User: The target is an anti-anti-sigma regulatory factor from Actinomycetes, possibly a single domain of it: MTTPLTLTLGRRPDGTVLLTAVGEIDMSNSRELAAALADTAGPLVLDLTDVEYLDSAGLSVLFPHADRIELIANPLLEPVLTISGLTDLTTVRGT

The starting design is a 94-residue minibinder: SIYAAAFQAFLAIMAGYPEGKEEFFRREHELWREAREKLREGMTREEVFRQLRERLLEALREVAGKYVGNSGLFSEELLETLAEFFAIVFMLFN

Backbone model:
Amino acid sequence: MTTPLTLTLGRRPDGTVLLTAVGEIDMSNSRELAAALADTAGPLVLDLTDVEYLDSAGLSVLFPHADRIELIANPLLEPVLTISGLTDLTTVRGT
Amino acid sequence: SIYAAAFQAFLAIMAGYPEGKEEFFRREHELWREAREKLREGMTREEVFRQLRERLLEALREVAGKYVGNSGLFSEELLETLAEFFAIVFMLFN
Repeated sequence: MTTPLTLTLGRRPDGTVLLTAVGEIDMSNSRELAAALADTAGPLVLDLTDVEYLDSAGLSVLFPHADRIELIANPLLEPVLTISGLTDLTTVRGT
Repeated sequence: SIYAAAFQAFLAIMAGYPEGKEEFFRREHELWREAREKLREGMTREEVFRQLRERLLEALREVAGKYVGNSGLFSEELLETLAEFFAIVFMLFN
């Protein structure tokens, strides 16, 4: 069964490219996130505010892009982002 | 931390073996589902962690042997740290 995930590509008012994820990211849907990230170039904001779950497959998708993304995280995700080391490689801020 | 270093090493190594990486994450997904079921059935968190870590280590050894071989890239210490890392990630959400 595929876990629901909604990805929306847009821009913030200042023109910054914004990729917003809503739902849960796991092995069943992480390829969609990988494809969305690959289809963008340059700096972007990845908004994970409404992501409730992020497993190892989801984490693995983010690392190739760590140097160009800014993450908007939430308290639920912070421990996994920290223990994986992603917070050391990218700019992370809360909502 | 030793977990961040281990996971990043895993990703760097498995970048050359995408089919192996995919197989491991598929097996992890299945093992996590089984572990959640054991929690629901009343097994303690301590015992679930111990069993999950052991199952993840076995899966890591099998995938490393199948796709990466005997290159020396995956020391036993690295595999043990990775198994612990993946089990900790499970416990953070469960």

Where do they meet?

Advisor: The binder's first, second and fourth helices cover a largely hydrophobic site. On the target, it includes a helix running through Ser56, Leu59 and Phe63, a helical stretch from Leu76 to Ser84, and loops carrying Met27, Tyr53, Leu54 and Asp55. All the complexes here are computed models, so the binding outcomes are predictions rather than measurements.

User: The first trial changes binder Phe7 to Leu and Gln8 to His. Is that better, worse or a tie?

Advisor: Worse, by prediction, so the starting design remains the current lead. In the first helix, Phe7 rests against target Leu59, Phe63 and Ser84, and Gln8 also meets Phe63. Leucine no longer reaches Leu59, and histidine makes no lasting contact. Thinner coverage of this patch is a likely cause, though either edit could be responsible.

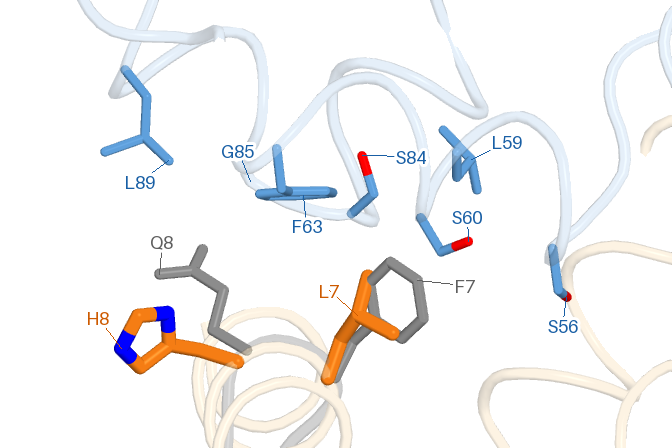
Phe7 to Leu and Gln8 to His near target Leu59, Phe63 and Ser84, with old side chains gray, new ones orange and target residues blue. These views use one predicted model apiece and draw its polar contacts as dashes; some don't hold up in repeat predictions, and the text doesn't count them.

User: Does changing Glu22 to Phe and Phe85 to Thr leave binding unchanged?

Advisor: No, predicted binding goes down. In the second helix, position 22 keeps its contact with target Met27 but loses a salt bridge to Arg31. In the fourth, the small threonine gives up the contacts of Phe85 with target Ile83 and Ser84. Losing that ring may be costly, but its effect isn't isolated.

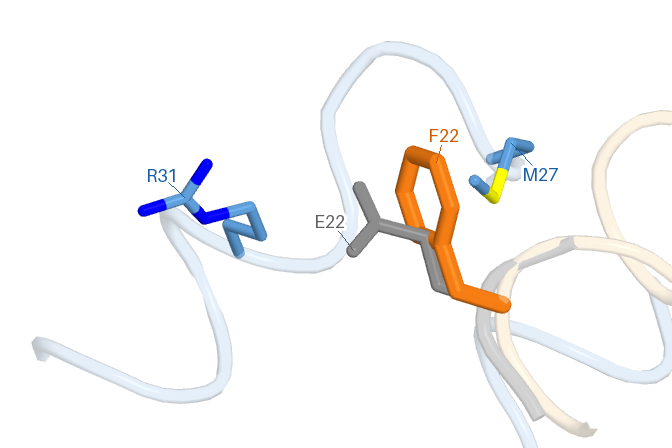
Glu22 to Phe beside target Met27 and Arg31.

User: Rank Phe7 to Leu plus Glu28 to Asn against the current lead. Which binds more strongly?

Advisor: The current lead, by a large predicted margin. There, Phe7 covers target Leu59 and Phe63, while Glu28 in the second helix hydrogen-bonds to target Ser56, despite sitting near the negative Asp55. The variant cannot be placed reliably on the target, so there are no new contacts to explain the drop.

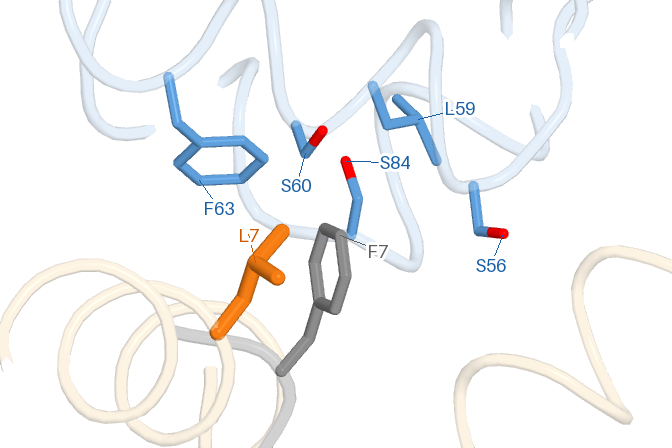
Phe7 to Leu with target Leu59, Phe63 and Ser84.

User: How would you tag Ala4 to Ile with Glu22 to Lys: better, worse or tie?

Advisor: Far worse in the prediction. Ala4, in the first helix, forms a backbone-to-backbone hydrogen bond with target Ile83; the bulkier isoleucine loses it and meets Gly85 instead. Lys22 puts a positive charge near target Arg31. Binder Gln8 also leaves target Phe63, and binder Arg36 loses its hydrogen bond to Tyr53, suggesting a wider shift that can't be assigned to either edit.

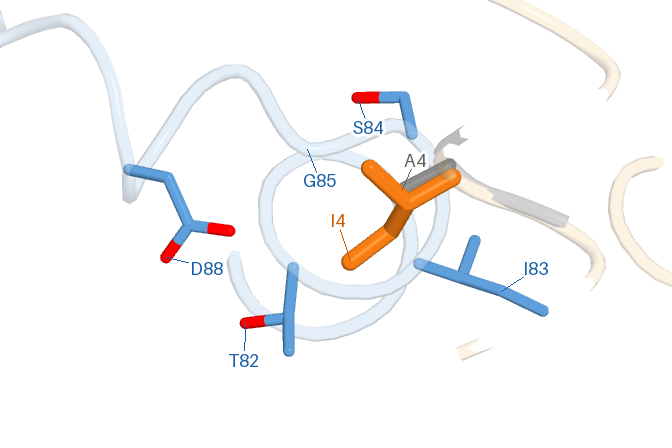
Ala4 to Ile near target Ile83, Ser84 and Gly85.

User: Is binding unchanged by Ala4 to Asn and Phe7 to Thr?

Advisor: No, it is predicted to fall sharply. The edits put a larger, polar residue where the binder's backbone meets target Ile83, and remove the ring lying against Leu59 and Phe63. Either could unsettle the first helix's fit, but the variant's modelled position is too uncertain to tell.

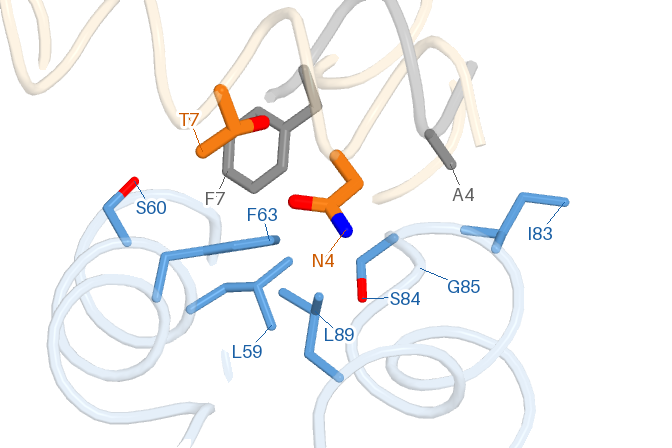
Ala4 to Asn and Phe7 to Thr with target Leu59, Phe63 and Ile83.

User: Which ranks higher, Glu76 to Asp or the current lead?

Advisor: Neither; their predictions look equivalent, and the edit is not kept. Binder position 76, in the fourth helix, has no lasting contact with the target in either form, and the edit shortens the side chain while preserving its charge.

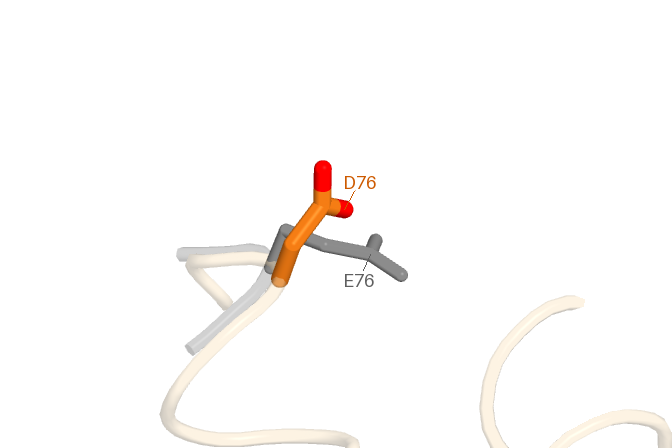
Glu76 to Asp, with no target residue close enough to draw.

User: Better, worse or tie for Leu11 to Phe?

Advisor: Much worse, as modelled. Leu11 in the first helix fits against target Ser60 and Phe63. Phenylalanine retains both and also reaches Pro64, so lost contacts don't explain the result. The rigid ring may be too bulky here, and touching more of the target need not mean fitting it better.

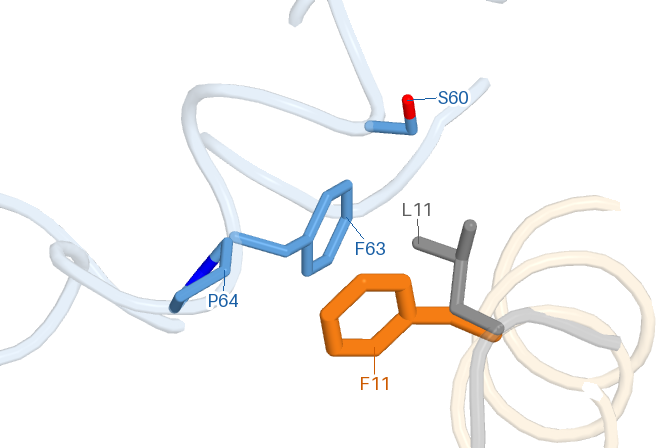
Leu11 to Phe beside target Ser60, Phe63 and Pro64.

User: Do Arg26 to Pro and Phe86 to Ile leave binding unchanged?

Advisor: Yes, predicted binding is about the same, and the current lead stays. Proline in the second helix sits against target Met27, which arginine only grazes, while isoleucine in the fourth largely withdraws from target Ser56. Among other shifts, binder Phe7 trades target Ser84 for Ser56. The gains and losses may cancel.

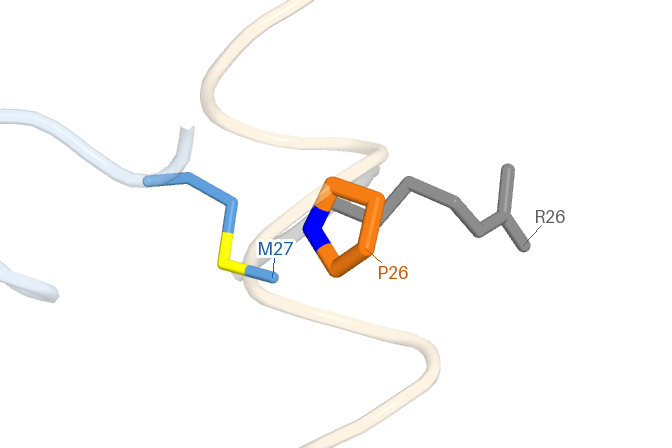
Arg26 to Pro next to target Met27.

User: How does Asn70 to Asp rank against the current lead?

Advisor: They look equivalent in the models, so Asn70 stays. It lies in a binder loop, and neither side chain engages the target, which leaves the added negative charge without an evident partner there.

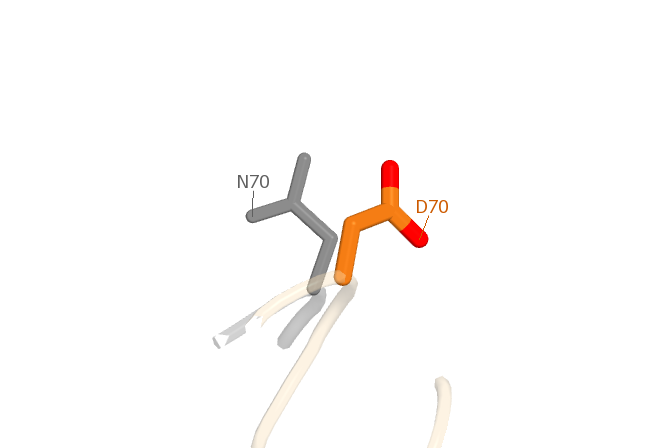
Asn70 to Asp, with no target residue near enough to show.

User: Tag Glu22 to Arg with Arg26 to Lys as better, worse or tie.

Advisor: A predicted tie, and neither edit is kept. Arg22 loses the salt bridge to target Arg31 and only brushes Met27, while position 26 stays in marginal contact with Met27. That suggests the salt bridge is dispensable, and that its loss alone is a poor explanation for the earlier setbacks involving Glu22.

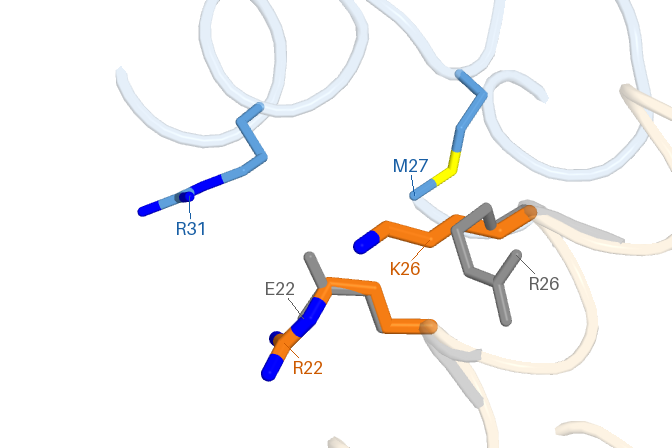
Glu22 to Arg and Arg26 to Lys near target Met27 and Arg31.

User: Does binding stay the same with Tyr17 to Lys and Phe93 to Tyr?

Advisor: No, predicted binding goes up, and both edits enter the current lead. Phe93, in the fourth helix, nestles among target Tyr53, Leu54, Leu76, Leu77 and Val80. Tyrosine preserves those contacts and adds a hydrogen bond to the backbone of Leu54, as its hydroxyl allows. That is the likelier source of the gain, since loop position 17 makes no lasting target contact either way, but the edits aren't separated.

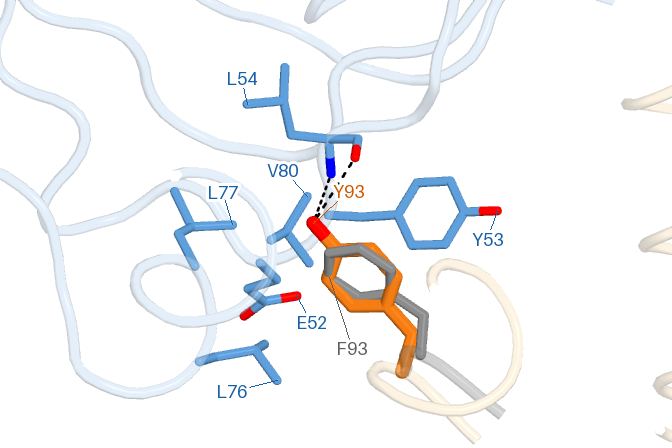
Phe93 to Tyr among target Tyr53, Leu54, Leu76, Leu77 and Val80.

User: Which binds more strongly, the current lead or a variant with Thr81 to Ile and Tyr93 to Phe?

Advisor: The current lead is predicted to. Restoring phenylalanine keeps the hydrophobic contacts but removes the hydrogen bond to target Leu54. Binder position 81, in the fourth helix, stays off the interface. With Lys17 still present, this strengthens the case for the hydroxyl, although an indirect cost from Ile81 remains possible.

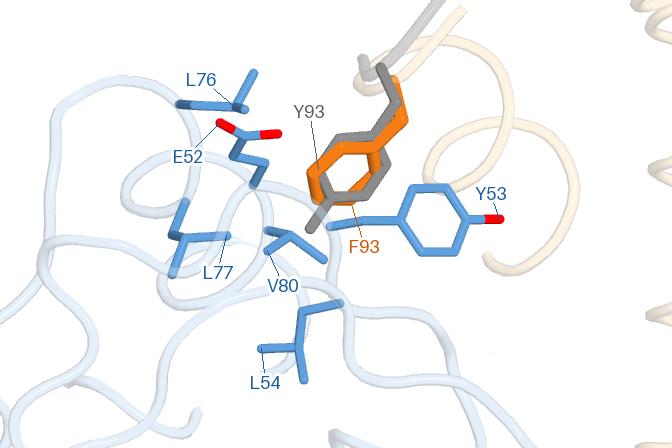
Tyr93 to Phe among target Tyr53, Leu54, Leu76 and Val80.

User: Is Phe25 to Leu better, worse or a tie?

Advisor: Worse, according to the prediction. Phe25 in the second helix lies across target Ser56, Ala57 and Ser60. Leucine loses Ser60 and picks up Met27, and farther away binder Tyr93 loses target Leu77. Small side chains leave a helix surface shallow, and a broad ring probably covers this one better than a branched chain does.

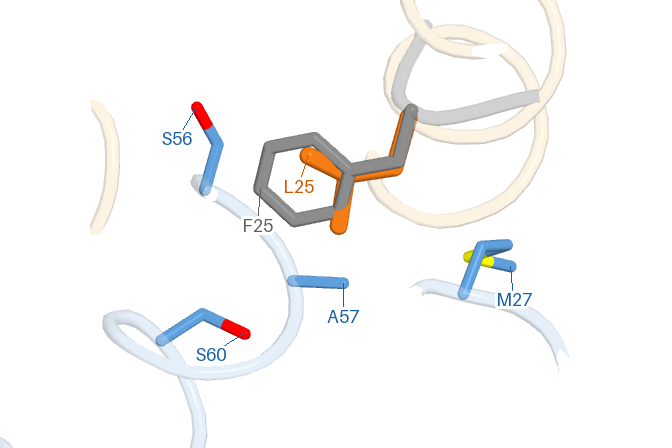
Phe25 to Leu beside target Met27, Ser56, Ala57 and Ser60.

User: Does Asn70 to Asp leave binding unchanged now that the current lead has Lys17 and Tyr93?

Advisor: Yes, computed binding is essentially unchanged, and the edit is again left out. This loop position still forms no persistent contact with the target, whether neutral or charged.

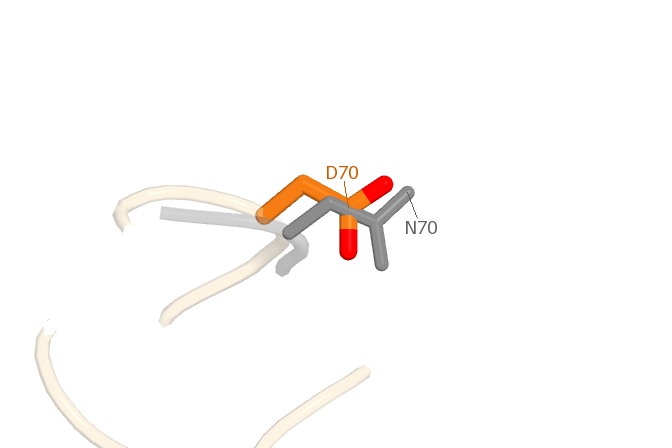
Asn70 to Asp, with no target residue within drawing range.

User: Rank Phe7 to Tyr plus Phe85 to Leu against the current lead.

Advisor: The current lead is expected to bind more strongly. Tyr7 keeps the contacts with target Leu59, Phe63 and Ser84 and adds hydrogen bonds to the backbone at Ser56 and Ser60. Leu85 holds target Ile83 but loses Ser84. The smaller residue at 85 may be the problem, or the new bonds may not repay the cost of taking a hydroxyl out of water.

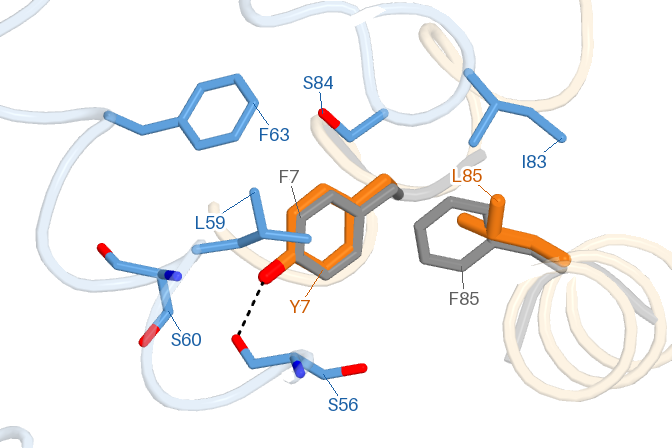
Phe7 to Tyr and Phe85 to Leu near target Ser56, Ser60, Phe63, Ile83 and Ser84.

User: What tag does Trp32 to Tyr get: better, worse or tie?

Advisor: Far better in the prediction, and it joins the current lead. Trp32 in the second helix presses against target Tyr53 and Asp55, whereas tyrosine only skims them, so the local contacts don't explain the gain. Elsewhere, binder Phe7 reaches target Ser56 and binder Gln8 hydrogen-bonds to the backbone of Ser84, while binder Tyr93 loses Leu77 and Val80. Perhaps the smaller ring lets the whole binder settle differently.

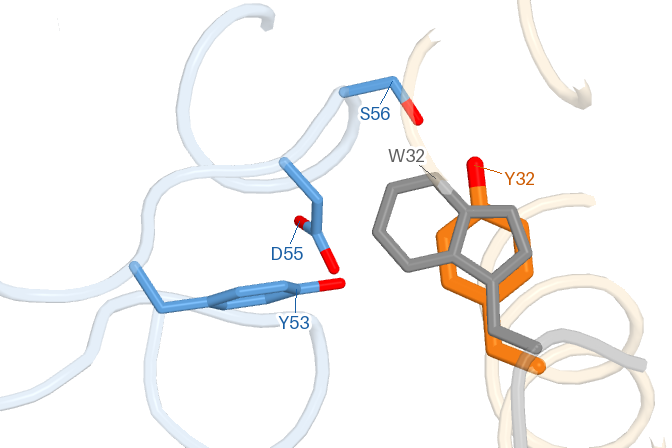
Trp32 to Tyr beside target Tyr53, Asp55 and Ser56.

User: Is binding unaffected by Phe7 to Val and Gln8 to Met?

Advisor: No, predicted binding drops steeply. Valine keeps target Phe63 but loses Ser56, Leu59 and Ser84. Methionine also stays against Phe63, without glutamine's hydrogen bond to Ser84. The backbone bond from binder Ala4 moves from target Ile83 to Ser84, and binder Leu11 leaves Phe63, which suggests that the pair of edits displaces the first helix.

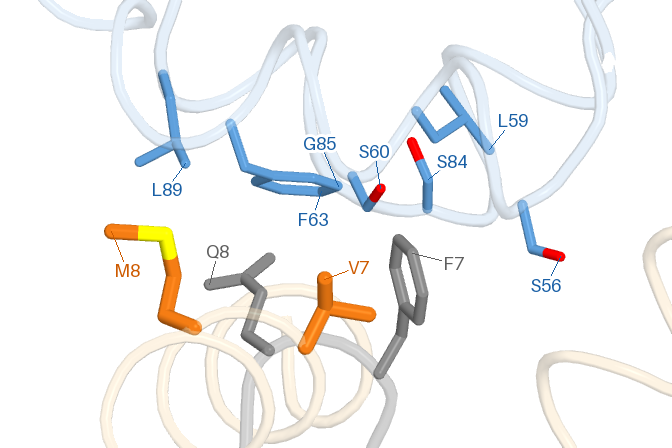
Phe7 to Val and Gln8 to Met near target Ser56, Leu59, Phe63 and Ser84.

User: Which is stronger, the current lead or Tyr32 to Ala with Phe86 to Ser?

Advisor: The current lead has the stronger predicted binding. Alanine gives up the light touch on target Tyr53 and Asp55, and serine loses the contact of Phe86 with Ser56. Binder Phe7 also parts from target Ser84, and binder Val89 from Asp55. Removing both rings may leave this region underfilled.

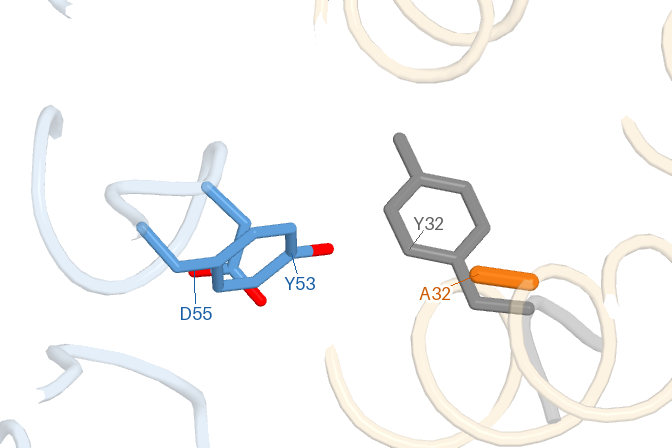
Tyr32 to Ala near target Tyr53 and Asp55.

User: And Tyr32 to Ala alone: better, worse or tie?

Advisor: Worse, as predicted from the models, so Tyr32 stays. Alanine again falls short of target Tyr53 and Asp55, while binder Phe7 loses Ser56 and binder Val89 loses Asp55. This edit is enough to do harm, leaving the role of Phe86 unresolved. Tyrosine may act as a spacer of suitable size, with tryptophan too large and alanine too small.

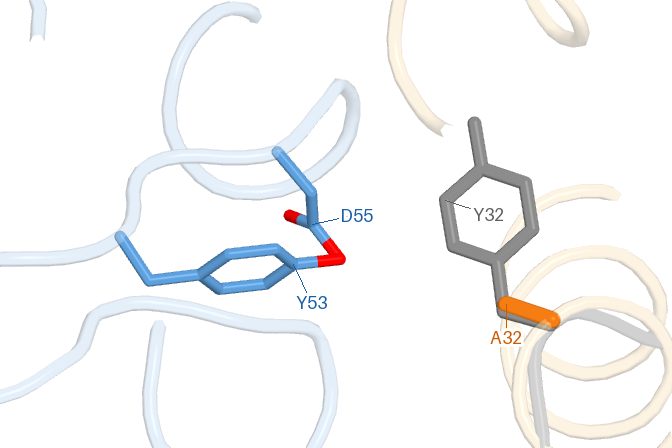
Tyr32 to Ala on its own, beside target Tyr53 and Asp55.

User: Which design comes out best overall?

Advisor: The one carrying Tyr17 to Lys, Trp32 to Tyr and Phe93 to Tyr. It is predicted to bind far better than the starting design, and its interface is modelled with confidence.

Its sequence is: SIYAAAFQAFLAIMAGKPEGKEEFFRREHELYREAREKLREGMTREEVFRQLRERLLEALREVAGKYVGNSGLFSEELLETLAEFFAIVFMLYN

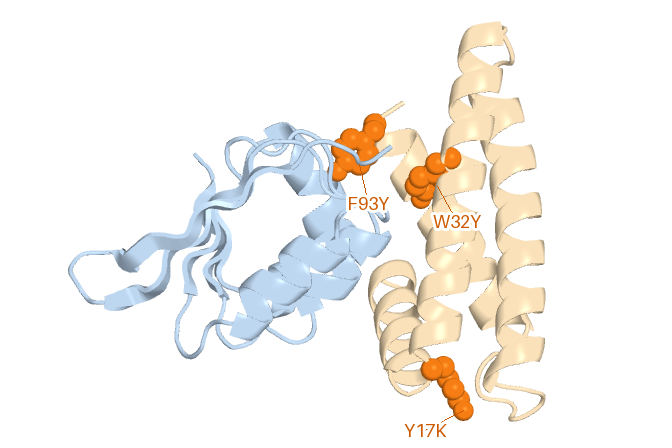
The whole final complex, with the target pale blue, the binder pale orange, and Lys17, Tyr32 and Tyr93 as orange spheres.

User: So what does this target want from a binder?

Advisor: The predictions favor a well-fitted hydrophobic face with hydrogen bonds to the target's backbone. On the binder's first helix, that means a small Ala4 close to target Ile83, Phe7 over Leu59 and Phe63, Gln8 bonding to Ser84, and a leucine at 11. Every variant replacing Phe7 fares worse, though always alongside another edit.

On the second helix, they favor the broad ring of Phe25 across target Ser56, Ala57 and Ser60, and tyrosine over tryptophan or alanine at 32. On the fourth, binder Phe85, Ile88, Val89 and Leu92 cover the target's surface around Val80 and Ile83, while Tyr93 combines aromatic contact with a bond to the backbone of target Leu54.

The edits tried at binder positions 70 and 76 make little predicted difference, and the salt bridge to target Arg31 appears optional. The predictions argue against adding bulk at 11 and possibly 4, shrinking the ring at 25 and probably those at 7 and 85, and assuming that an extra contact means a better fit.